Side-chain changes in a nanobody against a Wolbachia leucine-rich repeat protein

The target, possibly one domain of a Wolbachia leucine-rich repeat domain-containing protein: MNFSEYVKENKLFLTNVRVDINQLISFLQENKNITELSLENCHIGDEGAKALADGNLTNLTLLDLNSNHIG

The starting binder, a 118-residue nanobody: EVQLVESGGGLVQAGGSLRLSCAASGSTSRVGAQRWYRQAPGKQRELVASIRSSGSTDYVDSVKGRFTISRDNAENTLYLQMNSLKPEDTAVYYCWDIIRGGGIYSYWGQGTQVTVSS

In silico complex, binder last:
Amino acid sequence: MNFSEYVKENKLFLTNVRVDINQLISFLQENKNITELSLENCHIGDEGAKALADGNLTNLTLLDLNSNHIG
Amino acid sequence: EVQLVESGGGLVQAGGSLRLSCAASGSTSRVGAQRWYRQAPGKQRELVASIRSSGSTDYVDSVKGRFTISRDNAENTLYLQMNSLKPEDTAVYYCWDIIRGGGIYSYWGQGTQVTVSS
């Protein structure tokens, strides 16, 4: 998946795609200009949400995982 | 709704200690890491300390050995124990958390001022 196609300025917004959490974390670690992440209906589950939340993504100051069927 | 409220800041002489608290309100369950950041006048906000859901911690080099991040899950409170304070630690300190409410979102507290006089 090419995450850069979904980046606008400092924001990464993904919707209605299956996301490999490890690839997403690696991308965010390599692109520290991205400070806001929003995922909509990306099927990341509770484990995916914890991985994002516990990742070493210290430039990430906004995390919005609404509508990911987490729970 | 979820609110994060910092407390414990203030004026302290160099070499002194302060303990910051960050309380989360509302019906919540925590997801992931909890962090302290700080922002000195004219500088960008920087990470100070992080504690993961596992309990493992990370610190910026300038505070290692002096600051300790911890939490009390029963009281839903995050702490930062700051010892051997230096004037360069002067900043507004912010807590940051990821909390499940109606969804999962990151939250910032309003900040608490720490001023270290020489």

The site spans the target's helical residues D46, A49, K50, A53 and D54, the loop from G55 to T61, the strand from L62 to N66, and I70. Numbering is sequential along each chain and follows no antibody scheme. All structures and binding effects described here come from computer prediction, not from experiment. The starting nanobody, which the model cannot place reliably on the target, serves as the first lead.

Candidate 1. Pairing S53->R in the binder's CDR2 with W96->S in CDR3 gives a predicted loss. One change adds a positive charge and the other removes a large aromatic ring. Neither design docks convincingly, so contacts offer no explanation, and neither change can be blamed alone.

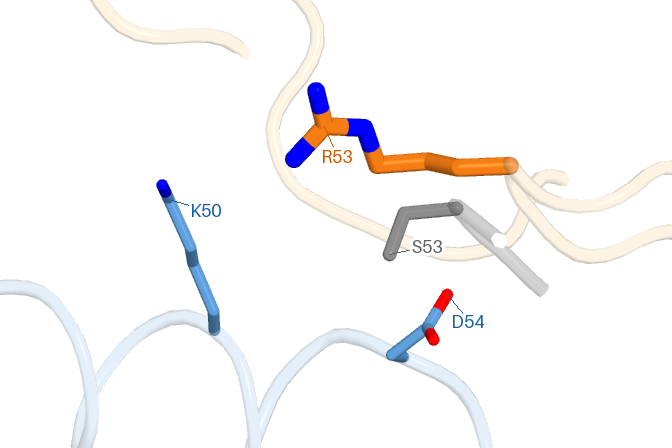
S53->R near target K50 and D54, with the old side chain in gray, the new one in orange and target residues in blue. These views use one predicted model apiece and draw its polar contacts as dashes; the text goes by what most predictions agree on, which may be fewer bonds.

Candidate 2. S106->M, in CDR3, is expected to hurt. A long, nonpolar side chain replaces a small hydroxyl-bearing one, but the binding position stays uncertain and the cause is unclear.

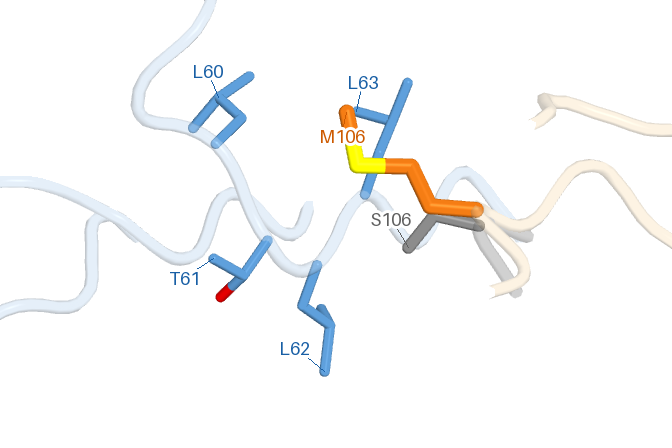
S106->M with target L60, T61, L62 and L63.

Candidate 3. R35->K, in CDR1, is inferior by the score. Lysine keeps the charge but lacks arginine's broad hydrogen-bonding group. Without a dependable model of the complex, that is only a possible reason.

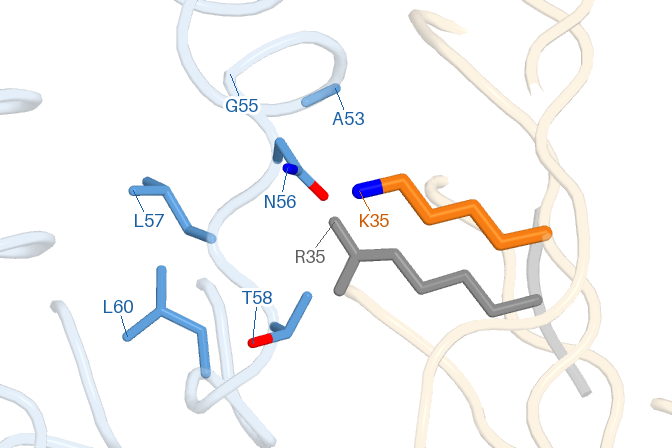
R35->K with target G55, L57, T58 and L60.

Candidate 4. With S53->L, the nanobody is predicted to bind far more tightly, and a credible docked arrangement appears. Binder L53 lies against target K50 and D54, while its backbone hydrogen-bonds to D54. Even charged residues have nonpolar carbons in their side chains, and leucine probably covers these better than serine can. This candidate becomes the current lead.

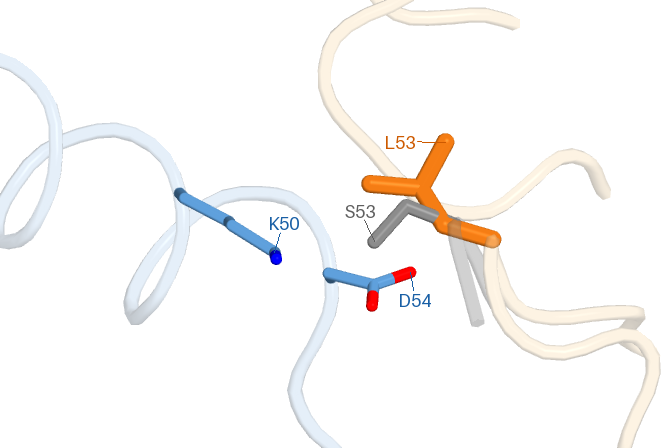
S53->L beside target K50 and D54.

Candidate 5. I98->V, in CDR3, brings a predicted gain and is carried forward. Valine touches the same nonpolar target residues as isoleucine, A53 and L63, while binder R35 gains a hydrogen bond to the backbone of target G55. The smaller side chain may let the surfaces settle together more comfortably.

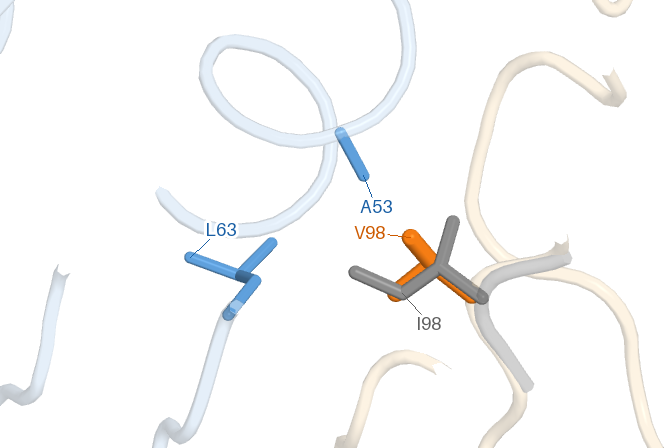
I98->V beside target A53 and L63.

Candidate 6. S106->Y greatly reduces predicted binding. In the current lead, binder S106 rests on target L62 and L63 and hydrogen-bonds to the L63 backbone through both its own backbone and its hydroxyl. With tyrosine, the model no longer finds a reliable fit, perhaps because a ring cannot be accommodated so near the strand.

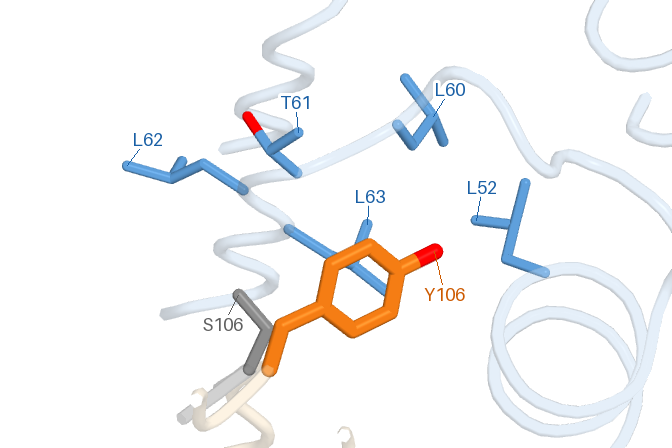
S106->Y with target L52 and L60 through L63.

Candidate 7. S106->W is far inferior by the score. Serine's close approach to target L63 again gives way to an uncertain placement. Together with methionine and tyrosine, this suggests that position 106 has little spare room.

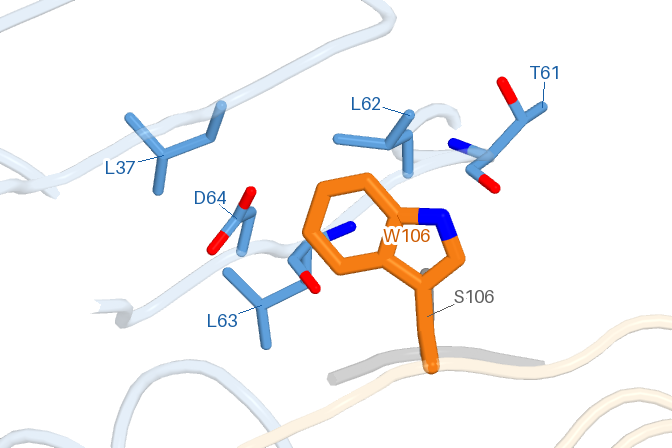
S106->W laid onto the lead's pose, with target L37 and T61 through D64.

Candidate 8. Two CDR1 changes, V31->S and R35->H, produce a large predicted loss. In the current lead, V31 touches target A49, and R35 lies on target T58 while hydrogen-bonding to the backbone of G55 and L57. The variant has no trustworthy placement. Serine offers less nonpolar surface and histidine less reach, so either could contribute.

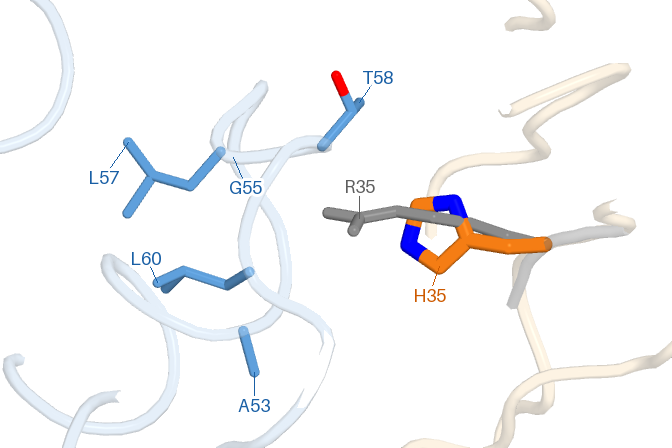
R35->H laid onto the lead's pose, with target G55, L57, T58 and L60.

Candidate 9. R52->V, in CDR2, is predicted to bind more weakly. Arginine rests on target D54 and hydrogen-bonds to N56, whereas valine only grazes D54 and has no polar group to offer. Binder R35 also trades its bond to the target backbone at G55 for one at L60, and binder I104 leaves target I70. New packing of binder Y37 and W96 on target T61 apparently does not compensate.

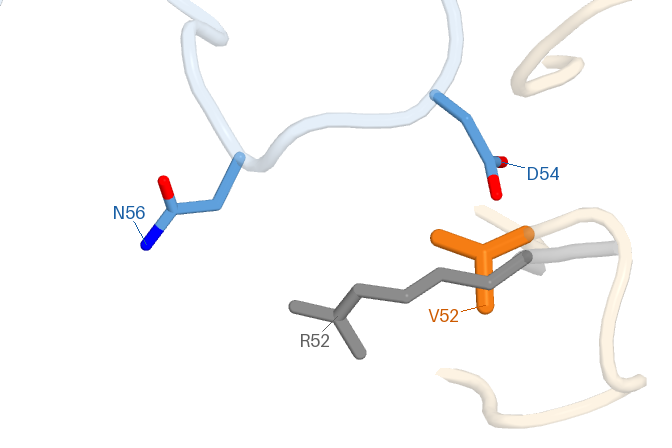
R52->V beside target D54 and N56.

Candidate 10. Combining L53->F with S106->R is expected to hurt badly. The current lead's contacts with target K50 and D54 on the helix, and with L62 and L63 on the strand, give way to an unresolved docking. Crowding at 106 would fit the earlier results, but phenylalanine at 53 cannot be judged separately.

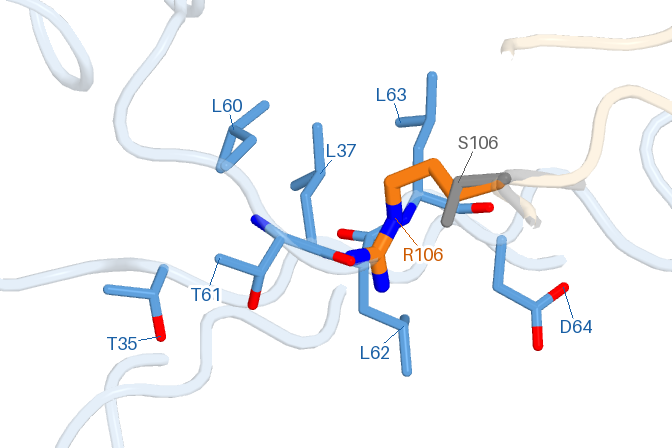
S106->R laid onto the lead's pose, with target T35, L37 and L60 through D64.

Candidate 11. For G32->Y, in CDR1, predicted binding is sharply reduced. Glycine only brushes target A53 and D54, while tyrosine hydrogen-bonds to target D46 and packs against A49, K50 and A53. However, the backbone of neighboring binder A33 loses its hydrogen bonds to target A53 and D54, and binder R35 switches from target G55 to L60. The new side-chain contacts seem to come at the cost of a close backbone fit.

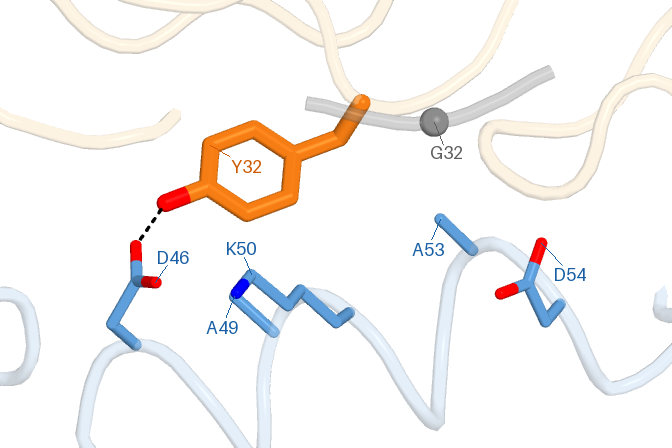
G32->Y with target D46, A49, K50, A53 and D54.

Candidate 12. R35->D together with R52->Y is far inferior by the score. Both arginines hydrogen-bond to the target's G55 to L57 loop in the current lead, and the variant cannot be placed with confidence. Aspartate is short and cannot donate a hydrogen bond to a backbone carbonyl, while tyrosine lacks the charge to complement target D54. Their separate effects are unknown.

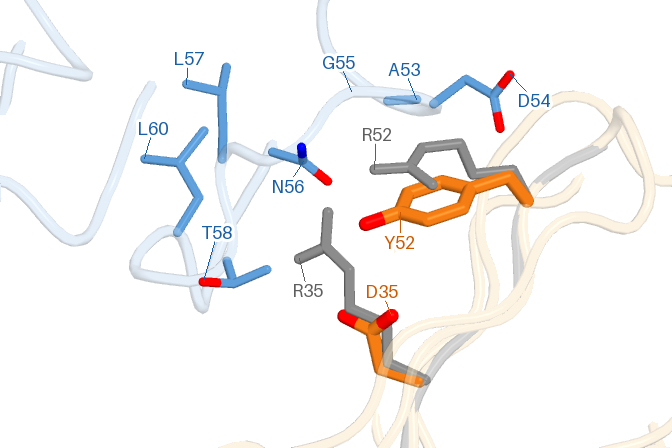
R35->D and R52->Y laid onto the lead's pose, with target A53 through T58 and L60.

Candidate 13. L53->G leads to a large predicted loss. The backbone hydrogen bond to target D54 survives, but leucine's packing on K50 and D54 disappears. Binder V31 now touches target K50, and binder R35 shifts from target G55 to L60. The backbone bond alone appears insufficient.

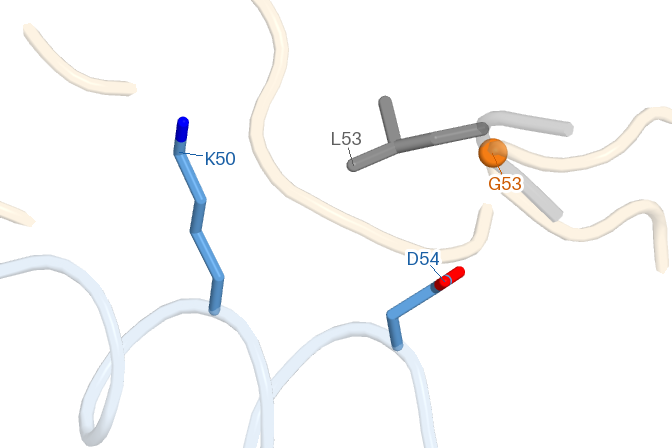
L53->G beside target K50 and D54.

Candidate 14. L53->A is expected to hurt, though less than glycine. It likewise keeps the backbone bond to target D54 and loses the packing, with the same shifts at binder V31 and R35. Binder I104 also loses touch with target I70. A methyl group is probably too small to do leucine's job.

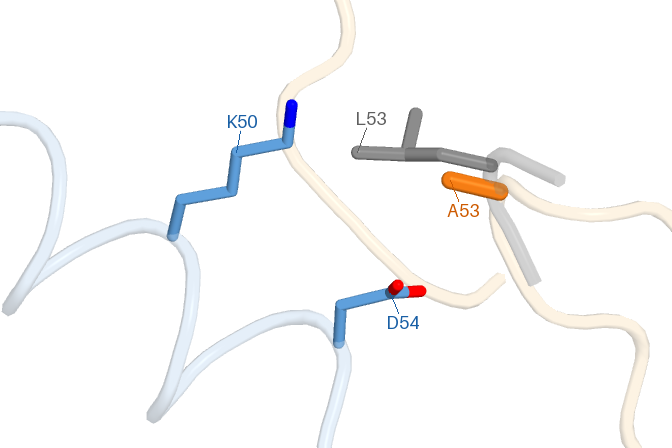
L53->A beside target K50 and D54.

Candidate 15. L53->I leaves predicted binding essentially unchanged. Isoleucine preserves both the packing on target K50 and D54 and the backbone bond, suggesting that nonpolar bulk matters more here than exact branching. The current lead keeps leucine.

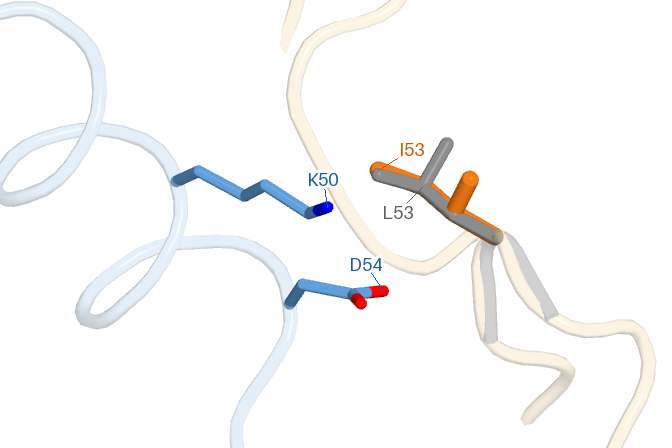
L53->I beside target K50 and D54.

Candidate 16. G32->A is predicted to bind far more weakly. Where glycine skims target A53 and D54, even an added methyl group leaves the docking uncertain. Since tyrosine also fares poorly, the loop may need glycine's small size or its unusual backbone freedom.

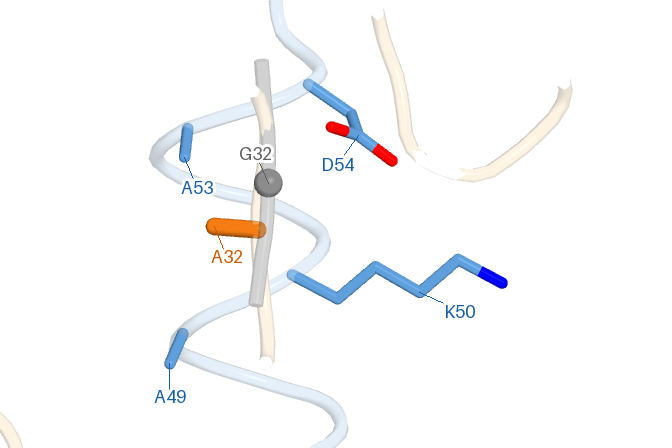
G32->A with target A49, K50, A53 and D54.

Candidate 17. Y105->R with S106->G, both in CDR3, is superior by the score and becomes the current lead. Tyrosine's packing on target D64 and N66, and its hydrogen bond to N66, are replaced by a salt bridge from arginine to D64. Glycine gives up serine's packing and hydroxyl bond but keeps the backbone pairing with target L63, and binder W96 gains packing on target T61 and L63. Charge pairing and a closer approach could both help, but neither change is tested alone.

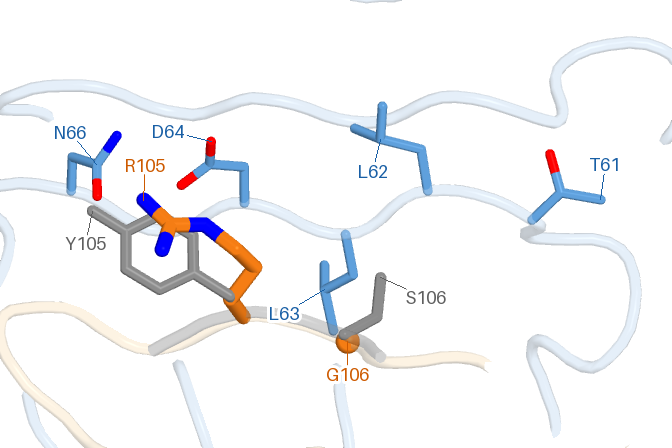
Y105->R and S106->G with target T61 through D64 and N66.

The best design overall is candidate 17, which carries S53->L, I98->V, Y105->R and S106->G. Its predicted binding is greatly improved over the start, although the modelled interface is only moderately certain.

Its sequence: EVQLVESGGGLVQAGGSLRLSCAASGSTSRVGAQRWYRQAPGKQRELVASIRLSGSTDYVDSVKGRFTISRDNAENTLYLQMNSLKPEDTAVYYCWDVIRGGGIRGYWGQGTQVTVSS

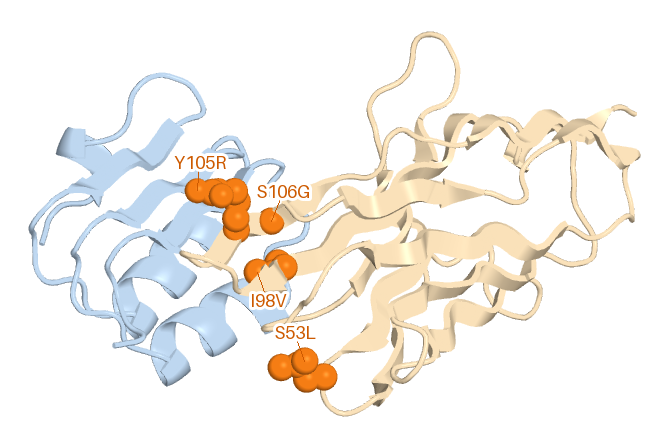
The final complex, with the target in pale blue, the binder in pale orange and the changed side chains as orange spheres.

Against the target's helix, the predictions favor leucine or isoleucine at binder position 53 to cover K50 and D54, and glycine at 32, next to the backbone bonds made by binder A33. They prefer valine to isoleucine at 98, between target A53 and L63. Arginine is favored at 35, reaching the target's loop backbone, and at 52, beside target D54.

Along the target's strand, the modelled interface relies on backbone pairing by binder I104 and G106, with binder W96 lying over T61 to L63 and W108 on T61. Binder R100 and R105 form salt bridges with target D46 and D64, though their individual worth is untested. The predictions argue against bulk at 106, any side chain at 32, a very small residue at 53, and extra contacts that cost backbone hydrogen bonds.